Side-chain changes in a minibinder against adenine phosphoribosyltransferase

The target is adenine phosphoribosyltransferase from Kazachstania, with the sequence: MSIEANAIELKNALNKYPNFPKEGILFEDFLPIFTKPELFQKLIDCFKMHLQEKFGDKKIDFVVGLESRGFLFGPTLALALDAGFVPIRKIGKLPGECVKATYEKEYGVDEFEMQKNAIPKNANVVIVDDIIATGGSAEAAGNLIQQVGANILEFDFVMELDFLHGRDKLQAPTFTLLKDQTEALKN

The starting minibinder has the sequence: QEYEEIKVKNDSEKELYREALKRYRKFAKKYGLSEDDIQFYPSNIPNLKGIKMGDYVIFFLFGKNSITIYIVPDEEADEFLKKLKSQ

The predicted pose of the binder on its target:
Amino acid sequence: MSIEANAIELKNALNKYPNFPKEGILFEDFLPIFTKPELFQKLIDCFKMHLQEKFGDKKIDFVVGLESRGFLFGPTLALALDAGFVPIRKIGKLPGECVKATYEKEYGVDEFEMQKNAIPKNANVVIVDDIIATGGSAEAAGNLIQQVGANILEFDFVMELDFLHGRDKLQAPTFTLLKDQTEALKN
Amino acid sequence: QEYEEIKVKNDSEKELYREALKRYRKFAKKYGLSEDDIQFYPSNIPNLKGIKMGDYVIFFLFGKNSITIYIVPDEEADEFLKKLKSQ
């Protein structure tokens, strides 16, 4: 019933593909969590319990999910929290008036958008995605929330490639449910 | 031969990681690789971390004052690891 116990079970579901595609390799595929309702429920319960424990009396007004794998669980988490869901998409995919965020890369920019009036000023939001790597897309999502004057309580991820240090540039604290990927096949 | 190798050296750990990440992002763009499909690619070699992106596996070998980045076609990653183990 603890967050730790549920995270171990979820991690074991990922371990159902040992030696795939090759011997000695552990392939961590996120998809099996969603195809089994009991695992999907445990995933949602873990994030819900974490957020309720950490933020207690604060109302979480919205869950903001990044295209496209944040859409897999963001809406369900929003309902579990009695919160709204707002998607962030790459430029040109949302109707109506949007705010945009760019960030400079060495050789160009990436652009993301969110509908301007989806989130009112001073709302409390949690930004979600499945995996954080270098953190570029998550940072852009945080920028969009700041543009509309809302408060980022936390960034929540299922998995993290921690050796890429992506969390270091994010505008709010991060929580990653399944932290142990780096040592999965240590023989 | 079938891979690209970039070695980054710096006495500052913070600058070492900053430079290595910069080189990684440059190659990701050069090969059209997206973090949307990124996967962890573990190995049994100490201090070696791998990620799979599209048709490539990118390995990071962490040394004392260095990070070596290998960009390896996915189909050649196993042979690469064998060669790296044998030195």

All structures and binding outcomes here are computed predictions, with no measurements behind them.

When Y24L+F60Y is introduced into the starting design, predicted binding declines, and the pair is dropped. Originally, Y24 in the binder's first helix rests against target T134, and F60 in its fourth strand against target F163. The variant cannot be placed reliably on the target, so what the new side chains do is unknown.

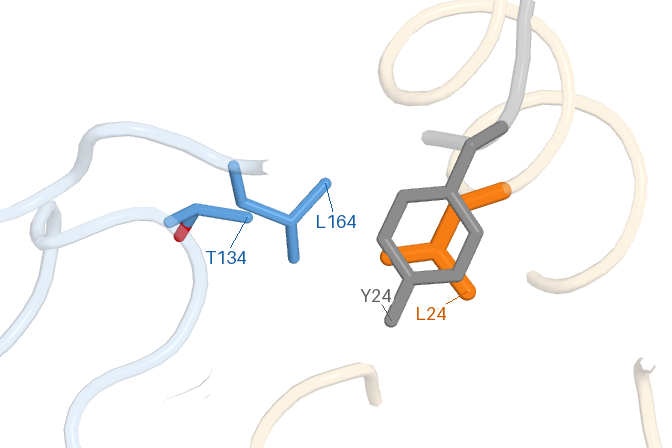
Y24L near target T134 and L164, with the old side chain gray, the new one orange and target residues blue. These views use one predicted model apiece and draw its polar contacts as dashes; some don't hold up in repeat predictions, and the text doesn't count them.

All told, the R25Y+F40A+P42R variant is predicted to bind more strongly, and it becomes the running best. In the first helix, R25 sat near the like charge of target K169, whereas Y25 lies against target Y107 and hydrogen-bonds to T134. In the second strand, A40 gives up most of the phenylalanine's contact with target L161, while R42 reaches target L26, D180 and Q181 and forms a salt bridge with E28. Better charge matching may contribute, but the whole binder shifts, and no single mutation can be credited.

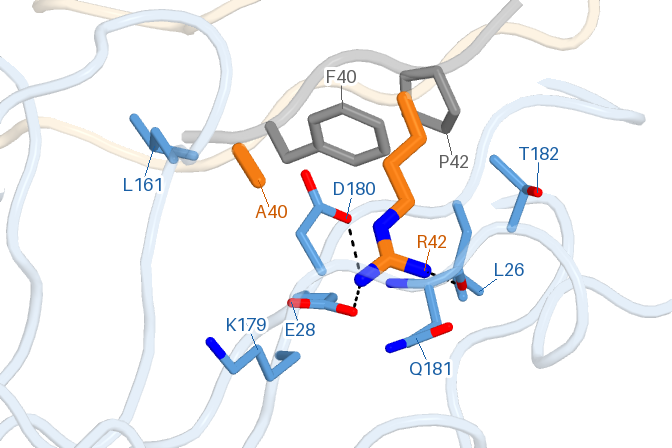
P42R and F40A with target L26, E28, L161, D180 and Q181.

The next round, A20M+Q39F, is predicted to be tighter than the running best and is kept. M20 in the first helix only grazes target F163 and L164. F39 in the second strand meets target F27, as the glutamine did, but now pairs one aromatic ring with another. Binder A40 also gains a backbone hydrogen bond with target E28, suggesting a better seated strand.

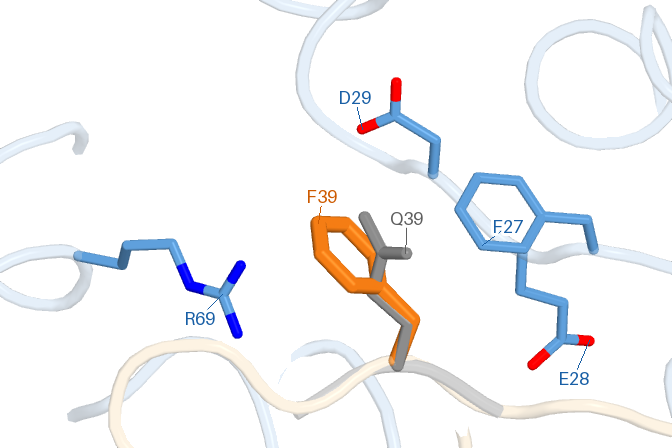
Q39F with target F27, E28, D29 and R69.

When E35S+D36Q is introduced into the running best, modelled binding declines, and both loop residues stay acidic. Binder E35 had lain against target A133 and hydrogen-bonded to T134; the shorter serine bonds to target E106 instead. Neutral Q36 loses the salt bridge to target K90. Either loss could loosen the loop's hold.

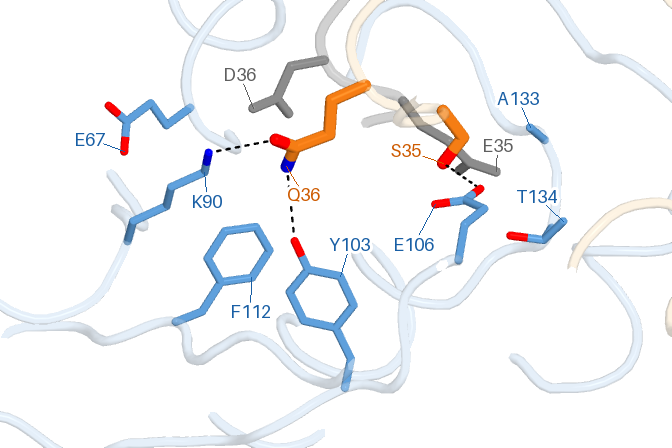
E35S and D36Q with target K90, E106, A133 and T134.

All told, the S34M+K49M+K82E variant is expected to bind more weakly and is set aside. M34 in the loop gains contact with target K90 and D110, M49 in the third strand stays against target F163, and E82 in the second helix loses a marginal contact with target K22. Binder I38 comes away from target L161, but with gains elsewhere, the contacts offer no clear explanation.

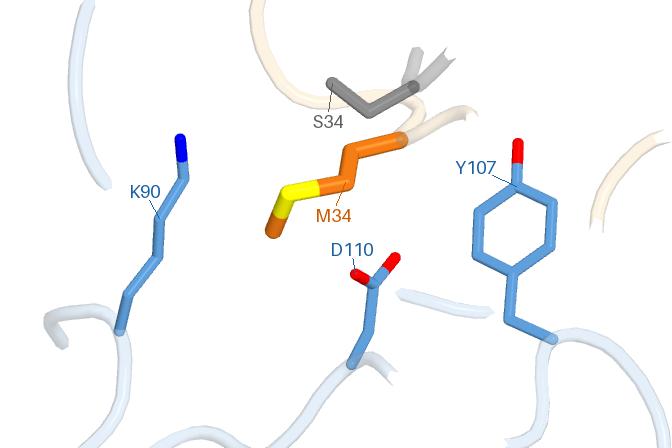
S34M with target K90, Y107 and D110.

Y17R+Y41I is computed to be tighter than the running best and is carried forward. In the first helix, R17 gives up the tyrosine's contacts with target L164, but hydrogen-bonds to target H165 and forms a salt bridge with D168. Binder L21 now covers target L164. In the second strand, I41 retains target I25 and adds F27. Both the charge pairing and the hydrophobic contact could help.

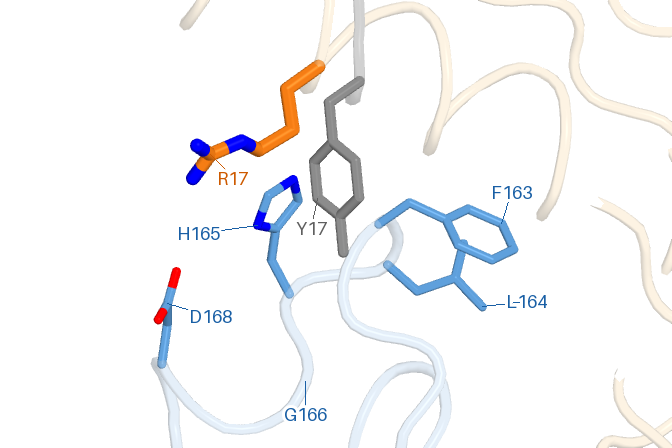
Y17R with target L164, H165 and D168.

When S43T+E75K is introduced, predicted binding improves, and this variant becomes the running best. T43 in the second strand makes the same backbone hydrogen bond to target L185 as the serine, and position 75 in the second helix has no lasting target contact before or after. The contacts do not explain the gain.

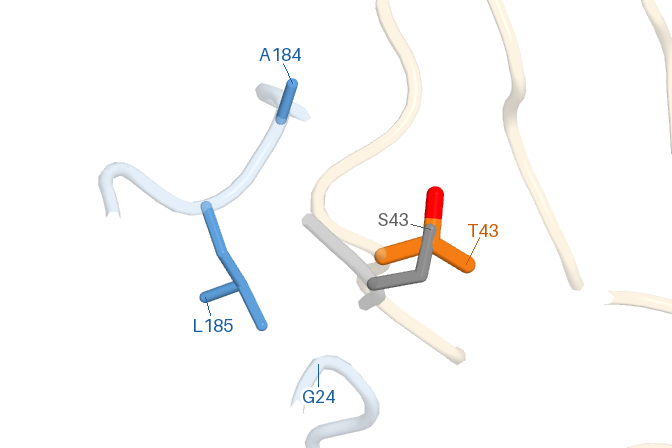
S43T with target G24, A184 and L185.

All told, the I41W+D74R variant is modelled to bind more weakly and is discarded. The tryptophan meets target L26 where the isoleucine met F27, and R74 in the second helix loses a faint contact with target F20. Binder T43 also loses its backbone bond to target L185, so the bulky ring may unsettle the second strand.

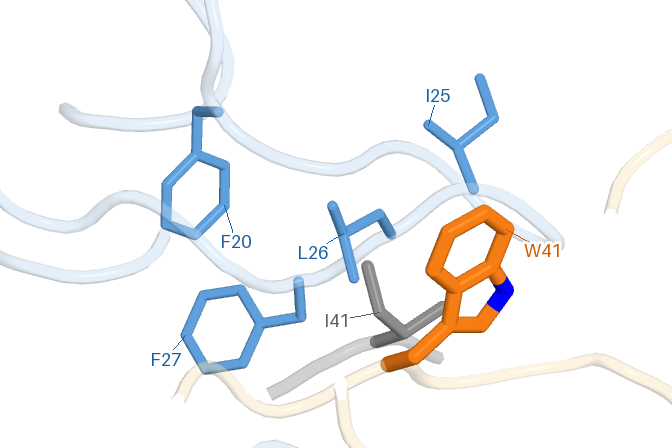
I41W with target F20, I25, L26 and F27.

K49E+D74V is predicted to be far looser than the running best and is rejected. By this stage, binder K49 lies along target F163, hydrogen-bonds to T182 and forms a salt bridge with E183. Glutamate keeps only the F163 contact and brings a negative charge near target D162. Since binder position 74 scarcely engages the target, the charge reversal is the likelier cause, though it is not tested alone.

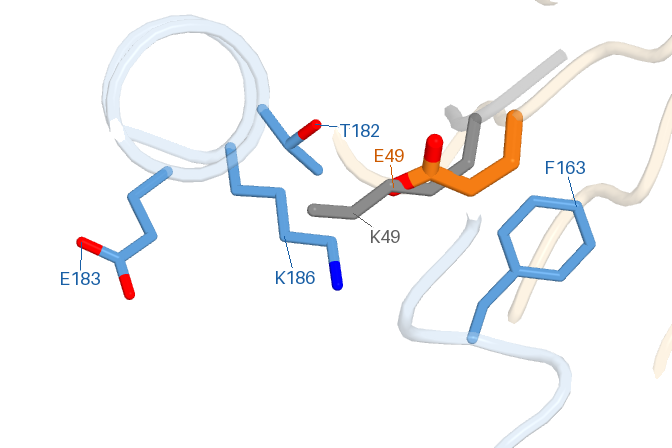
K49E with target F163, T182 and E183.

When N44A+D78S is introduced, computed binding declines, and the running best stands. In the loop after the second strand, A44 loses the asparagine's backbone hydrogen bond to target G24, perhaps through a change in loop shape. In the second helix, S78 engages target E23 in place of target K22. Binder K49 also loses its salt bridge to target E183.

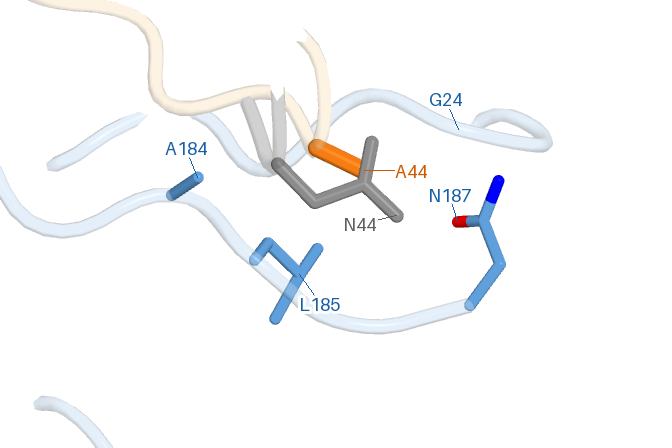
N44A with target G24, A184, L185 and N187.

All told, the R17Y+D36E variant is predicted to bind more weakly and is not kept. The restored tyrosine regains target L164 but forfeits the salt bridge to D168, while binder E36 preserves the one to target K90. This points toward a preference for arginine at binder position 17, although the longer acid in the loop may also matter.

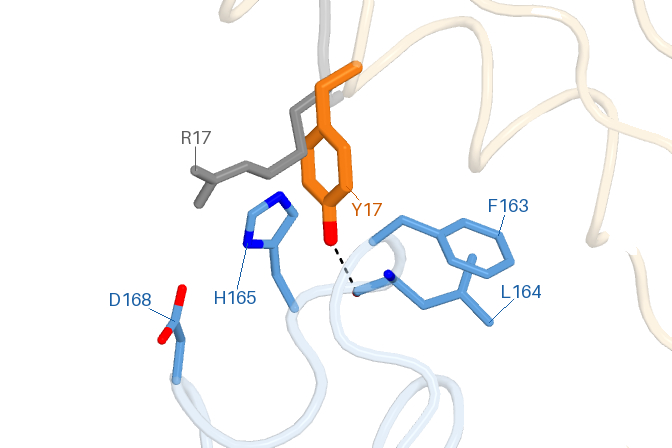
R17Y with target L164, H165 and D168.

A40F+R42I is expected to be much looser than the running best and is dropped. Both strand positions keep their backbone hydrogen bonds, and F40 reaches target L161 and F163. Isoleucine, however, cannot replace the arginine's salt bridge to target E28 or its hydrogen bond to the E183 backbone, and it loses contact with target Q181 and L185. Added hydrophobic contact seems a poor exchange for this polar network.

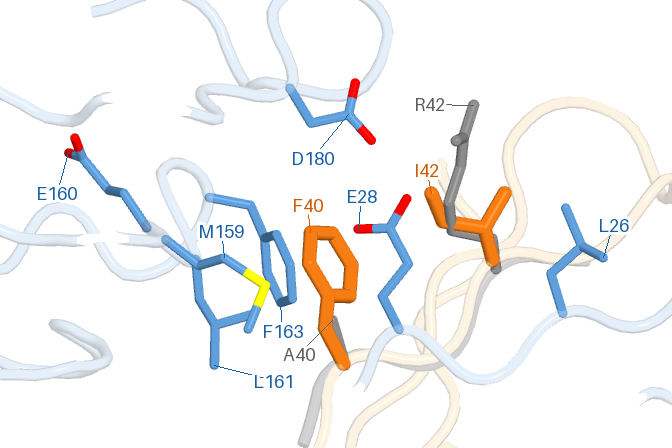
A40F and R42I with target L26, E28, L161 and F163.

When D36Q+K49G is introduced, predicted binding declines sharply, and neither mutation is retained. Q36 in the loop trades the salt bridge with target K90 for contact with F112. G49, lacking a side chain, loses target T182 and E183 and only brushes F163. Removing charge pairs at separate parts of the interface plausibly accounts for the large drop.

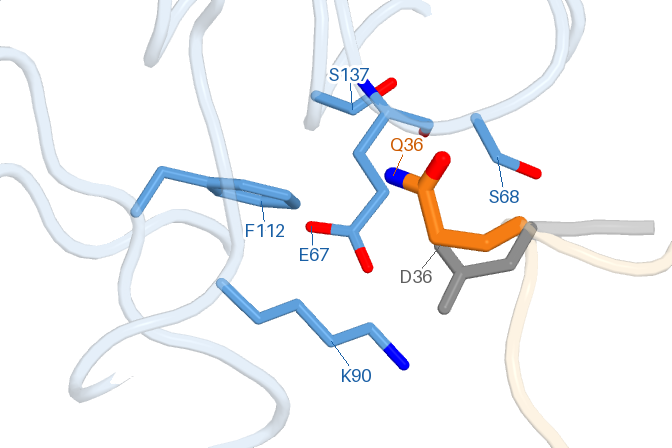
D36Q with target E67, K90 and F112.

All told, the I38F+K52L variant is computed to bind far more weakly and is set aside. F38 in the loop keeps target L161 and adds I131 and A133, but its backbone no longer bonds to target R69. L52 in the third strand rests on target F27, as the lysine did. Binder Y25 loses target Y107 and binder K49 its salt bridge, so the larger ring may fit only by disturbing other contacts.

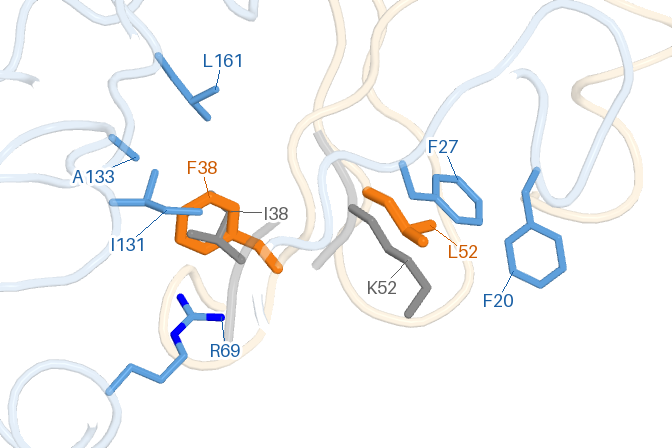
I38F and K52L with target F27, R69, I131, A133 and L161.

T43I+I45V is modelled as much looser than the running best and is rejected. I43 loses the backbone hydrogen bond to target L185, and V45 in the adjoining loop loses a glancing contact with target A184. Because serine and threonine both support that bond, a small hydroxyl-bearing side chain may help position this end of the strand.

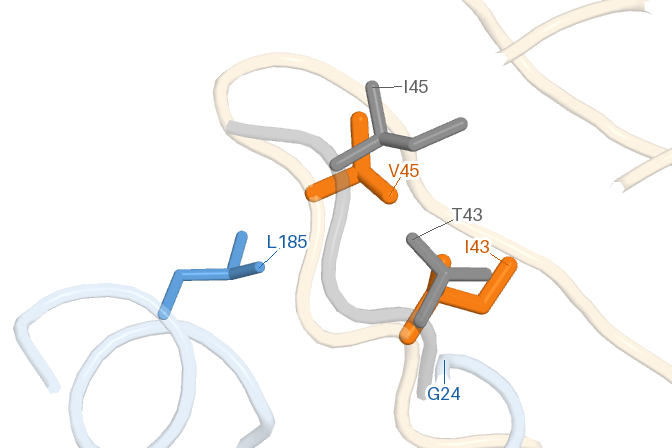
T43I and I45V with target G24 and L185.

When K22S+L33F+F60Y is introduced, predicted binding falls steeply, and the running best is unchanged. S22 in the first helix loses the lysine's contact with target E106, and F33 in the loop hardly reaches the target. Y60 keeps target F163 but loses L164. A hydroxyl may suit this hydrophobic patch poorly, which would agree with the first round, but other mutations accompany F60Y both times.

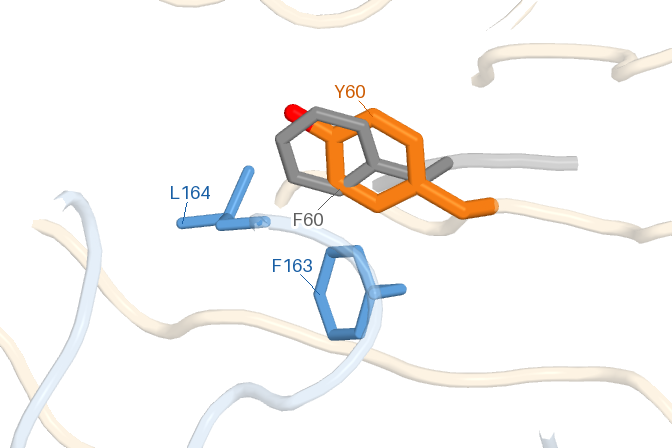
F60Y with target F163 and L164.

All told, the I38K+T43L variant is expected to bind far more weakly and is discarded. K38 leaves target L161 for I131 and A133 and places a positive charge beside target R69, where repulsion is likely. L43 meets target I25 but, like isoleucine, loses the backbone bond to target L185. Either change could be costly.

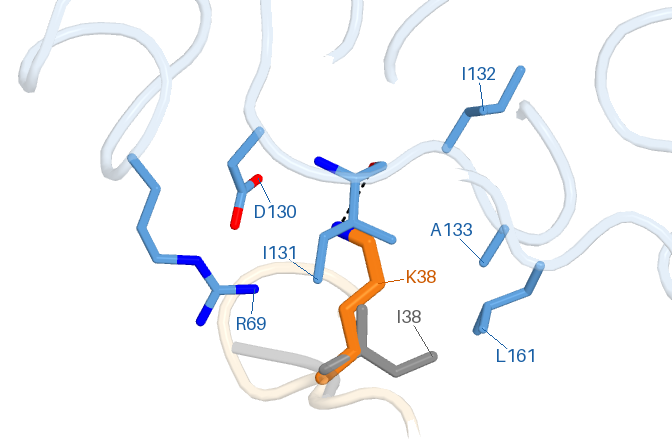
I38K with target R69, I131, A133 and L161.

The best design overall comes from the seventh round and carries Y17R+A20M+R25Y+Q39F+F40A+Y41I+P42R+S43T+E75K. It is predicted to bind far better than the start, with a confidently modelled interface. Its sequence is: QEYEEIKVKNDSEKELRREMLKRYYKFAKKYGLSEDDIFAIRTNIPNLKGIKMGDYVIFFLFGKNSITIYIVPDKEADEFLKKLKSQ

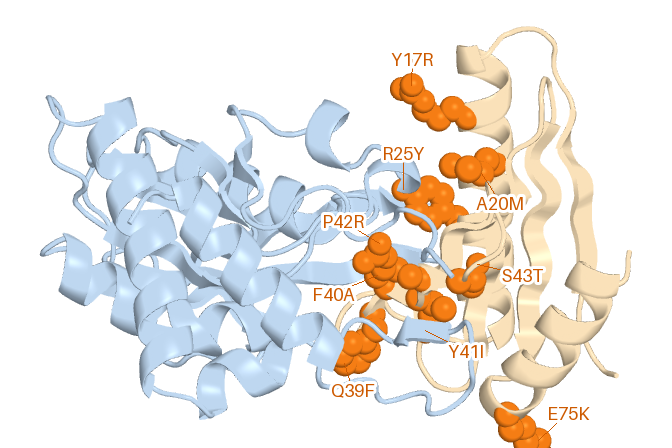
The whole final complex, with the target pale blue, the binder pale orange and side chains that differ from the start as orange spheres.

The predictions favor a binder whose second strand and following loop make backbone hydrogen bonds with target G24, L26, E28 and L185. Along that stretch they favor hydrophobic F39 and I41 against target F27, a small A40, an R42 that pairs with target E28, and small polar residues at 43 and 44. Hydrophobic binder residues L21, I38, I51, F60 and F62 cover target L161, F163 and L164, while binder Y24, Y25 and E35 gather around target T134, with Y25 also reaching target Y107. Complementary charges complete the interface: binder R17 with target D168, binder D36 with target K90, and binder K49 with target E183.

Because the mutations come in groups, preferences at single positions remain inferences. With that caution, the predictions argue against removing those charge pairs, placing like charges near target R69 or D162, and putting tyrosine at binder position 60. They also disfavor bulky rings at binder positions 38, 40 and 41 and larger hydrophobic side chains at 43, where new local contacts tend to come with losses elsewhere in the interface.